# Side-chain substitutions in an antibody Fv against NapD

The target was the chaperone NapD from Alphaproteobacteria: MPATECPSRREILTGRLSDHPVVAEAHVSSLVVHVRPEQAASARVAMECMPGVEIHAAAAGKLIVTLETESDAEIVTRLNAISLLDGVMSAALVFHHVEADAGSAAGRA

The starting Fv, with its heavy (H:) and light (L:) chains each numbered sequentially, was: VH: QVQLVQSGAEVKKPGSSVKVSCKASGYTFEDDAISWVRQAPGQGLEYLGIISPYVGMTNYNEKFKGRVTITADKSTSTAYMELSSLRSEDTAVYYCARAELDWEELSVSLDVWGQGTMVTVSS VL: DVVMTQSPLSLPVTLGQPASISCRSSQSRLRSIVNSFLYWFQQRPGQSPRRLIYKASNRYSGVPDRFSGSGSGTDFTLKISRVEAEDVGVYYCMQSYKFPGTFGQGTKLEIK

The two are predicted to dock like this:
Amino acid sequence: MPATECPSRREILTGRLSDHPVVAEAHVSSLVVHVRPEQAASARVAMECMPGVEIHAAAAGKLIVTLETESDAEIVTRLNAISLLDGVMSAALVFHHVEADAGSAAGRA
Amino acid sequence: QVQLVQSGAEVKKPGSSVKVSCKASGYTFEDDAISWVRQAPGQGLEYLGIISPYVGMTNYNEKFKGRVTITADKSTSTAYMELSSLRSEDTAVYYCARAELDWEELSVSLDVWGQGTMVTVSS
Amino acid sequence: DVVMTQSPLSLPVTLGQPASISCRSSQSRLRSIVNSFLYWFQQRPGQSPRRLIYKASNRYSGVPDRFSGSGSGTDFTLKISRVEAEDVGVYYCMQSYKFPGTFGQGTKLEIK
Repeated sequence: MPATECPSRREILTGRLSDHPVVAEAHVSSLVVHVRPEQAASARVAMECMPGVEIHAAAAGKLIVTLETESDAEIVTRLNAISLLDGVMSAALVFHHVEADAGSAAGRA
Repeated sequence: QVQLVQSGAEVKKPGSSVKVSCKASGYTFEDDAISWVRQAPGQGLEYLGIISPYVGMTNYNEKFKGRVTITADKSTSTAYMELSSLRSEDTAVYYCARAELDWEELSVSLDVWGQGTMVTVSS
Repeated sequence: DVVMTQSPLSLPVTLGQPASISCRSSQSRLRSIVNSFLYWFQQRPGQSPRRLIYKASNRYSGVPDRFSGSGSGTDFTLKISRVEAEDVGVYYCMQSYKFPGTFGQGTKLEIK
């Protein structure tokens, strides 16, 4: 089985991609991604290198993908990047949730 | 009548490998994924990995560090799970389960389970 | 990995009485999404697990209406309104939002 290796080892080694300050809000988006079977493995590798992207399942040439971001703009950027991957025929946003947590959702219950 | 039928019990020595089969019937094999879950004696359930046969995509629990390999043969509607470098703590019942996808809710459920395959690893 | 914590781990119940099992997720962000990926399973003695509840509160077809699920965020509950002898077994919650899917430790329901 191929190991999952991201193209930018320099950014990974420095931790800059993962060294985010405390985020005032968090977004999760659920996507349906349509892929050609012969490119599914390479598309998966590329998506797994994208911050906040996780592939949950696939069937019939479709993938359930979630995307965690810090803003609306990041959703658009990631969705466009996924759509341009070799073998990706479409990527569609199905659900979008925002936890408007200015650091305070830890209170209450 | 969706059904998953697994291969029989196995006794293995430490350091060897085991390959468990899971034959699916009653649905179109490529339409849903197959997950593998194990249960050590008297313990809870532990997720191993998933295969999506149509695209051949797999995802594995990193706990197993490359010891697990999941494959599928579309022509026989059979999924396989192979666990290598066996240790005594790998003694467990191994289940396959259909990961039914709900495309309207974008959720994944384990709706049909195989009967389980006991794998005993003893020196 | 997301840790799912069940309570209690052992639940002796008198026939006909209610039972309640809690499950708590270690997920600290985006907690509302967990409802869509929260499941309950029942494992009777000597059997494979079987589906009970999806999306935290929805019963699968064939599950008796004495079973109900509730909760949101990180805290979820499975209730059995009146325990019957056939309900003996181990109950698991599972999340499938973050890979790998993870199960609670299990709650063993017994008739006392």

All structures and binding outcomes described here were computed, and none was measured.

## The heavy-chain loops around NapD Ala60

Introducing the substitution H:Glu30 to Thr in CDR-H1 was predicted to lower binding. H:Glu30 had formed a hydrogen bond with NapD Ala60, backbone to backbone, and the variant could not be placed on the target with confidence. Threonine has the same backbone groups, so that bond alone did not explain the result, although a side chain that branches close to the backbone may have altered the shape of the loop. The starting Fv remained the parent sequence, the design on which each variant was built and against which it was compared.

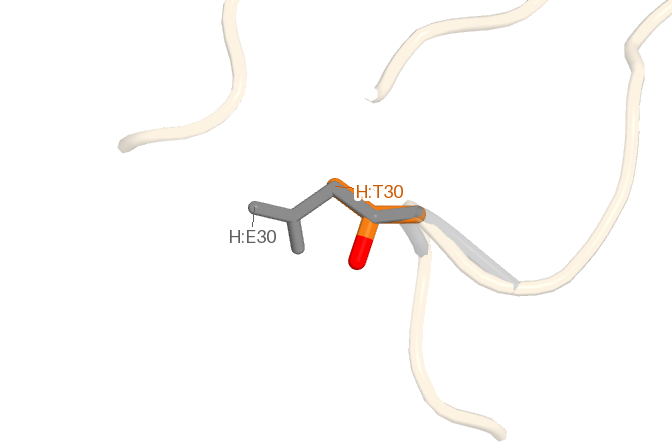
H:Glu30 to Thr is laid onto the parent's pose with the old side chain in gray and the new one in orange, and no target residue (blue in the close-ups) is near enough to be drawn. In every panel, a dashed line is a polar contact in that particular model; the discussion ignores those that don't recur across predictions.

There was reason to expect that H:Tyr54 to Phe, in CDR-H2, made binding weaker. The tyrosine had rested against NapD Pro37, Ala60 and Gly61, whereas the phenylalanine variant had no reliable modeled position. This substitution kept the aromatic ring and removed only the hydroxyl. Since the hydroxyl had shown no hydrogen bond to the target, the contacts left the loss unexplained. Tyrosine was kept.

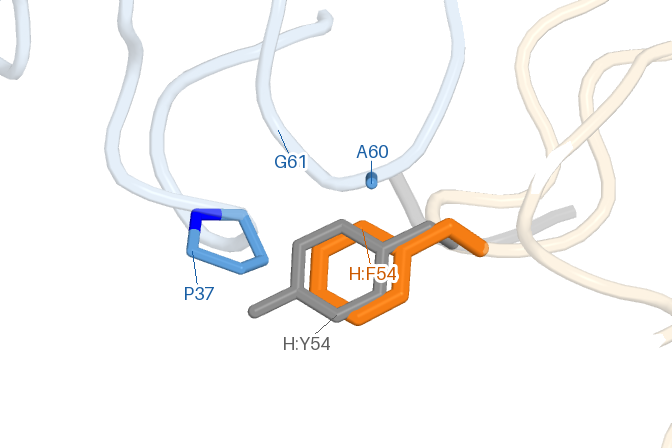
H:Tyr54 to Phe is shown beside NapD Pro37, Ala60 and Gly61.

## CDR-L3 and NapD Glu68

Modeling suggested that L:Lys98 to Asn loosened binding relative to the parent sequence. The lysine had formed a salt bridge with NapD Glu68. Asparagine is shorter and uncharged, so it could not have supplied the same attraction. Loss of the charge pair was a plausible cause, though the variant's complex was too uncertain to confirm it, and the lysine stayed.

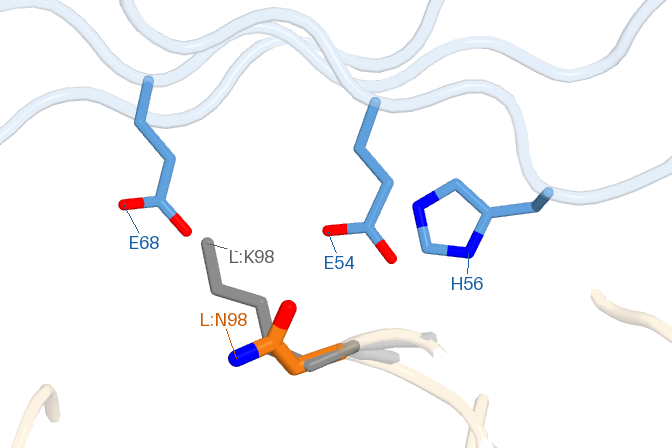
L:Lys98 to Asn is overlaid on the parent's pose near NapD Glu54, His56 and Glu68.

## CDR-H3 and the strands around NapD Ile64

Applied together, H:Leu101 to Val and H:Trp103 to Leu were predicted to be highly beneficial for binding. H:Leu101 had lain against NapD Ala57, Ala59 and Ile64, and valine kept these partners while adding Ala58. H:Trp103 had covered NapD Val32, Ala59, Lys62, Leu63 and Ile64, and leucine reached all of them except Leu63. Elsewhere, H:Met57 and H:Val108 came into contact with NapD Ala57, and the backbone of L:Ser32 gained a hydrogen bond to NapD Glu99. The backbone of L:Tyr97 lost its bond to NapD His56.

Alanines in a strand offer a shallow nonpolar surface, and smaller hydrophobic side chains may have let the Fv settle closer to it. Neither substitution was tested alone, so the credit belonged to the pair. Both entered the parent sequence.

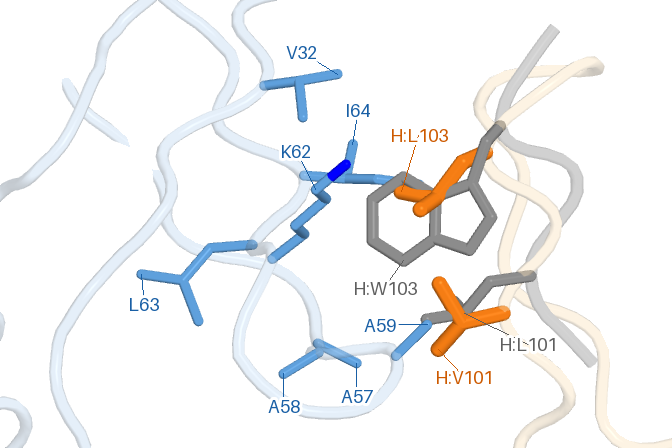
H:Leu101 to Val and H:Trp103 to Leu are shown with NapD Val32, Ala57, Ala58, Ala59, Lys62, Leu63 and Ile64.

## The loops along NapD His56 to Ala60

The predicted effect of L:Phe37 to Asn, judged against the new parent sequence, was a large reduction in binding. This CDR-L1 phenylalanine had leaned on NapD His56 and Thr66, and no convincing complex emerged with asparagine. A small polar amide was probably a poor replacement for a broad ring that could cover both side chains. The variant was set aside.

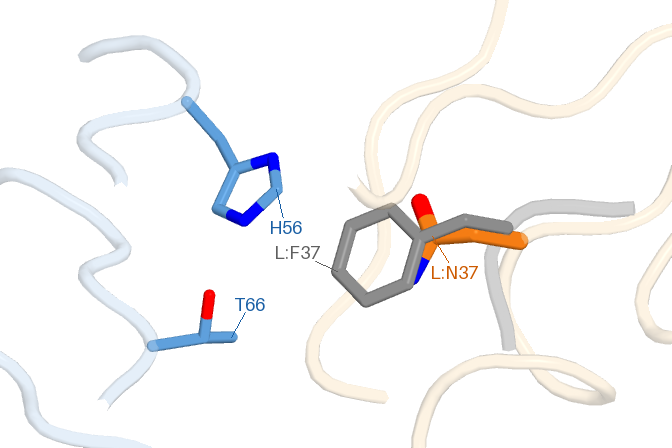
L:Phe37 to Asn is laid onto the parent's pose beside NapD His56 and Thr66.

The combination of H:Val55 to Asp and H:Val101 to Leu was computed to be strongly unfavorable for binding. In CDR-H2, H:Val55 had touched NapD Ala40 and Gly61, and the aspartate lay against Pro37 and Ala40, neither of which could balance its charge. The restored H:Leu101 gained NapD Lys62 but gave up Ala58. H:Ser52 also lost its hydrogen bond and packing with NapD Ala58, and H:Met57 parted from NapD Ile55, although L:Tyr97 gained packing and a backbone bond with NapD His56.

A charge on a nonpolar patch could have been responsible, as could a longer side chain lifting the heavy chain off the strand. The variant did not separate these explanations, and both valines stayed.

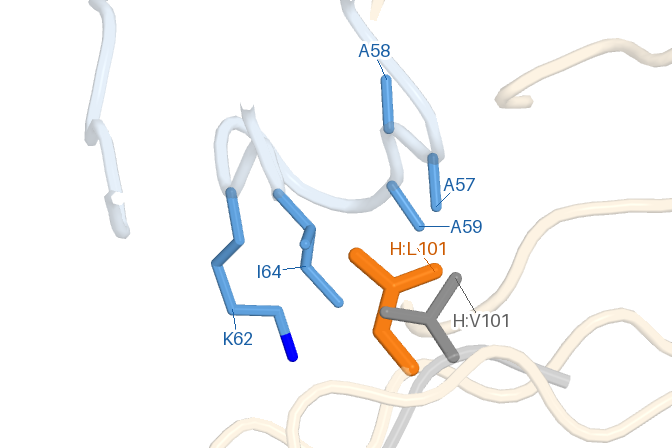
H:Val101 to Leu is shown with NapD Ala57, Ala58, Ala59, Lys62 and Ile64.

Changing H:Asp31 to Met in CDR-H1 was predicted to lower binding sharply. The aspartate had only grazed NapD Ala58, Ala59 and Ala60, yet the variant's placement on the target was uncertain. Such faint contacts did not account for so large an effect. The parent sequence kept its aspartate.

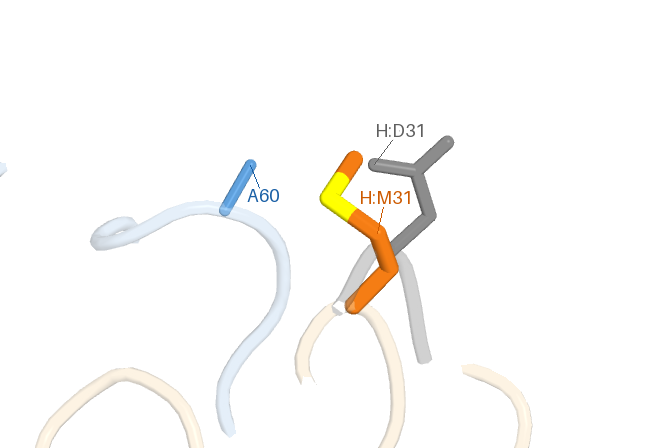
H:Asp31 to Met is shown near NapD Ala60.

There was reason to expect that L:Phe37 to Ser made binding much weaker. The substitution removed the ring that had covered NapD His56 and Thr66, and the modeled complex was again unreliable. Serine and asparagine had now fared alike, which suggested a need for bulk or nonpolar surface here, although no other large residue was tested. L:Phe37 was retained.

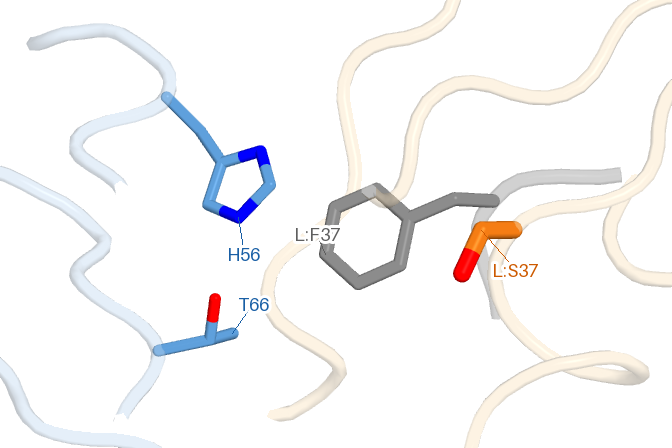
L:Phe37 to Ser is overlaid on the parent's pose with NapD His56 and Thr66.

## The light chain at NapD Thr66 and Glu68

Modeling suggested that L:Tyr97 to Lys, in CDR-L3, greatly loosened binding relative to the parent sequence. The tyrosine had sat against NapD Thr66 and Glu68 and formed a hydrogen bond with the glutamate. Lysine might have seemed a natural partner for an acidic residue, but it yielded no dependable binding geometry. A flexible charged chain apparently could not replace a rigid ring that both packed and held a hydrogen-bond donor in place. The tyrosine stayed.

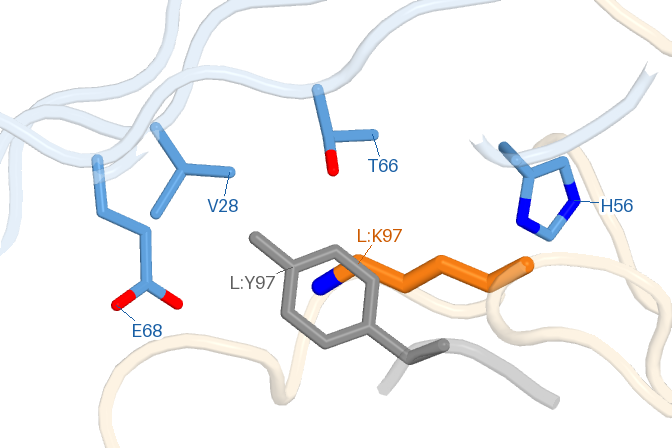
L:Tyr97 to Lys is shown among NapD Val28, His56, Thr66 and Glu68.

Applied to the same parent sequence, L:Arg29 to Glu and L:Tyr97 to Asn were predicted to be highly detrimental to binding. L:Arg29, in CDR-L1, had been at the edge of contact with NapD Val22, Ala26 and Glu99, and reversing its charge may have introduced repulsion from that glutamate. Asparagine, like lysine before it, lacked the ring that had met NapD Thr66 and Glu68. With both changes present and no trustworthy structure, the loss could not be assigned to either, and neither was carried forward.

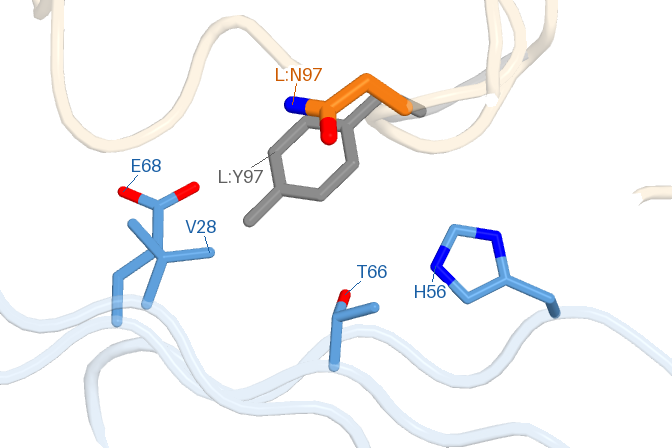
L:Tyr97 to Asn is laid onto the parent's pose with NapD Val28, His56, Thr66 and Glu68.

## CDR-H2 and the backbone of NapD Ala58

The computed effect of H:Ser52 to Ile, judged against the parent sequence, was a steep reduction in binding. The serine had nestled against NapD Ala58 and formed a hydrogen bond with its backbone. Isoleucine has no hydroxyl and needs more room, so it probably both removed the bond and crowded the site. The variant had no well-defined position on the target and was dropped.

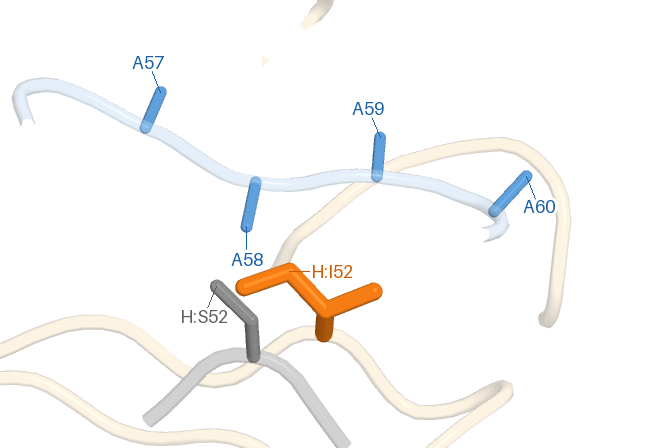
H:Ser52 to Ile is shown beside NapD Ala57, Ala58, Ala59 and Ala60.

## The strand surface from NapD Val28 to Val32

H:Leu106 to Met, in CDR-H3, was predicted to be favorable for binding. In the parent sequence the leucine had reached only NapD Val94. Methionine kept that contact and extended across NapD Ser30, Leu31, Val32, Ile64 and Phe95. Its longer, unbranched side chain probably followed this mostly hydrophobic surface better than the forked tip of leucine could. H:Met106 became part of the parent sequence.

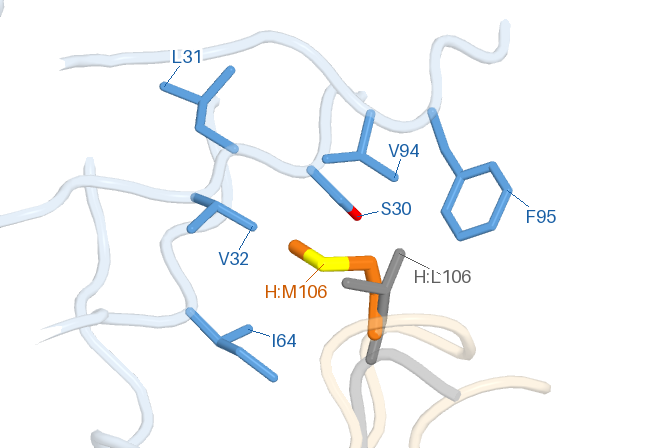
H:Leu106 to Met is shown with NapD Ser30, Leu31, Val32, Ile64, Val94 and Phe95.

Introducing H:Leu103 to Ser together with L:Arg31 to Ile was predicted to lower binding greatly. H:Leu103 had contacted NapD Val32, Ala59, Lys62 and Ile64, of which serine retained only Val32. In CDR-L1, isoleucine preserved the backbone hydrogen bond that L:Arg31 had made to NapD Glu99. Packing was also lost between H:Val101 and NapD Ala57, H:Met106 and NapD Val32, and L:Phe37 and NapD His56. In exchange, H:Asn59 bonded to the backbone of NapD Ile55, L:Leu30 met NapD Glu99, and L:Ile33 met NapD Phe95.

The thinner hydrophobic cluster around CDR-H3 was a plausible cause, but removing the arginine's charge could also have mattered. Neither substitution was kept.

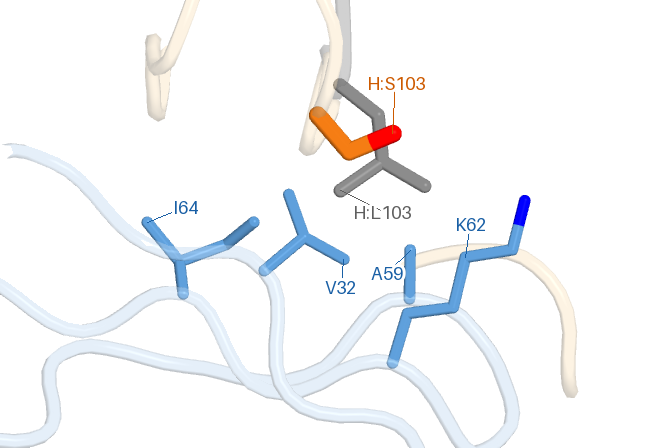
H:Leu103 to Ser is shown with NapD Val32, Ala59, Lys62 and Ile64.

There was reason to expect that L:Ile33 to Asn, in CDR-L1, made binding far weaker. The isoleucine had made a hydrophobic contact with NapD Val28, and the variant gave no credible complex. Asparagine is not much smaller, but burying its amide against valine would have cost hydrogen bonds to water with little in return. That mismatch was the likely explanation, and L:Ile33 remained.

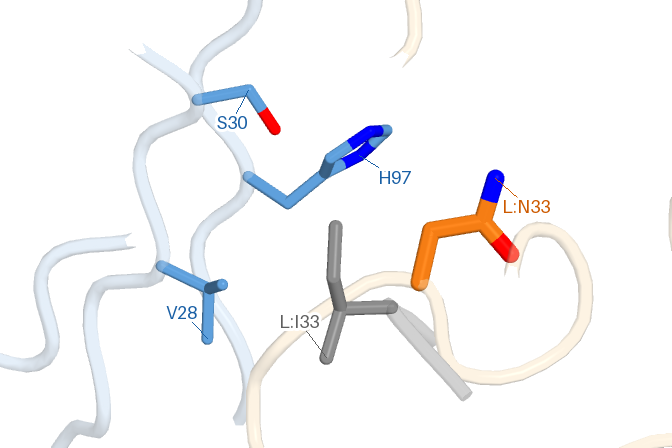
L:Ile33 to Asn is overlaid on the parent's pose near NapD Val28, Ser30 and His97.

## CDR-H2 beside NapD Ala58 to Gly61

The modeled complex suggested that H:Tyr54 to Ala left binding about the same as in the parent sequence. Alanine still touched NapD Ala60 but no longer reached Pro37 or Gly61, while the neighboring H:Val55 picked up the contact with Pro37. The ring therefore seemed dispensable in this background, perhaps because the valine compensated. The earlier loss with phenylalanine, in a different parent sequence, could not be read as a general need for the hydroxyl. With no predicted gain, tyrosine stayed.

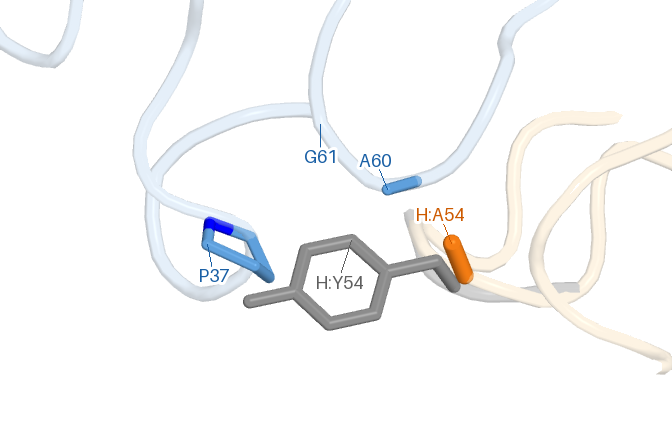
H:Tyr54 to Ala is shown beside NapD Pro37, Ala60 and Gly61.

H:Ser52 to Pro was computed to be very unfavorable for binding. Proline still lay against NapD Ala58 but made no hydrogen bond to its backbone. The Fv shifted on the target, so that H:Val101 lost NapD Ala58 and H:Met106 lost NapD Phe95, while L:Tyr97 gained contact with NapD His56. Together with the isoleucine variant, this pointed to the value of a small hydrogen-bonding side chain here, although proline's rigidity may have added to the cost. Serine was retained.

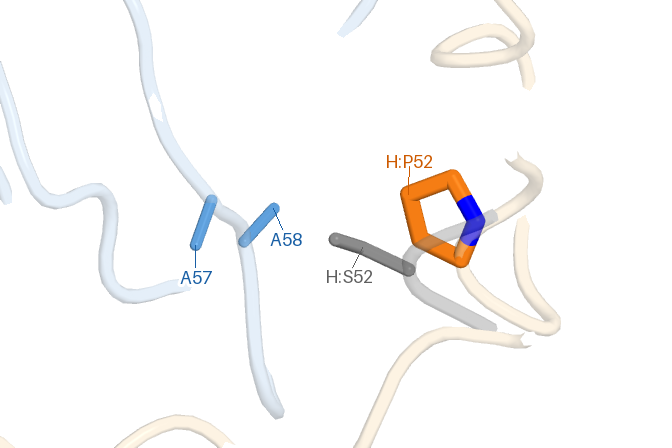
H:Ser52 to Pro is shown with NapD Ala57 and Ala58.

## CDR-L3 and NapD Glu54

The predicted effect of L:Phe99 to Asn, judged against the parent sequence, was an improvement in binding. Both residues formed a hydrogen bond to NapD Glu54 through their backbone, so the contacts did not explain the gain. The ring had shown no packing against the target, and a polar side chain may simply have suited the neighborhood of a glutamate better. L:Asn99 was carried forward.

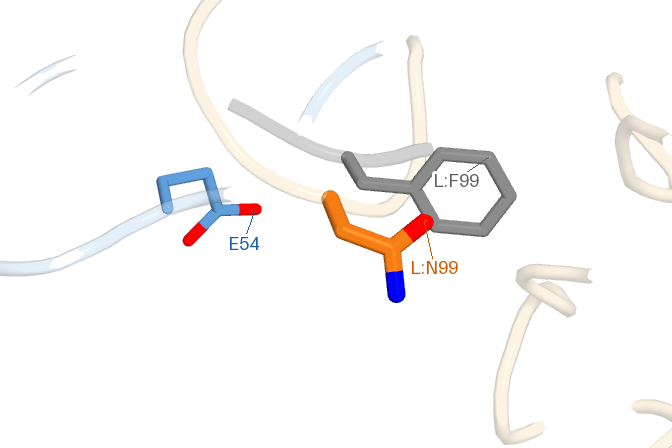
L:Phe99 to Asn is shown beside NapD Glu54.

## The interface as a whole

The best design combined H:Leu101 to Val, H:Trp103 to Leu, H:Leu106 to Met and L:Phe99 to Asn, and was predicted to bind far better than the starting Fv.

Its sequence was: VH: QVQLVQSGAEVKKPGSSVKVSCKASGYTFEDDAISWVRQAPGQGLEYLGIISPYVGMTNYNEKFKGRVTITADKSTSTAYMELSSLRSEDTAVYYCARAEVDLEEMSVSLDVWGQGTMVTVSS VL: DVVMTQSPLSLPVTLGQPASISCRSSQSRLRSIVNSFLYWFQQRPGQSPRRLIYKASNRYSGVPDRFSGSGSGTDFTLKISRVEAEDVGVYYCMQSYKNPGTFGQGTKLEIK

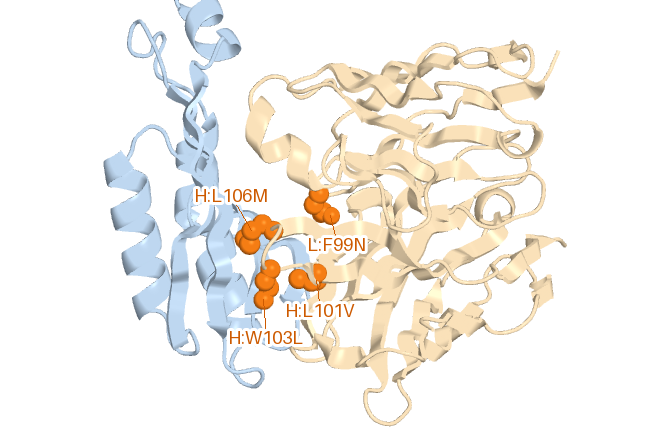
The final complex is shown with NapD in pale blue, the Fv in pale orange and the side chains that differ from the start as orange spheres.

The predictions favored a binder that covered NapD's strands with closely fitting hydrophobic side chains. In CDR-H3 this meant the compact pair H:Val101 and H:Leu103 over NapD Ala57 to Ala59 and Ile64, with the flexible H:Met106 reaching toward NapD Val32 and Phe95. In the light chain it meant an aliphatic L:Ile33 against NapD Val28 and the rings of L:Phe37 and L:Tyr97 around NapD His56, Thr66 and Glu68. The favored polar contacts were the small H:Ser52 bonded to the backbone of NapD Ala58 and the positive L:Lys98 paired with NapD Glu68.

At the margins, the predictions favored keeping H:Glu30 and H:Asp31 and using the polar L:Asn99, for reasons the contacts left open, while H:Tyr54 tolerated alanine. They argued against putting polar residues in place of the main hydrophobic contacts, against replacing H:Ser52 with a bulky or rigid nonpolar residue, and against the larger leucine and tryptophan pair in CDR-H3.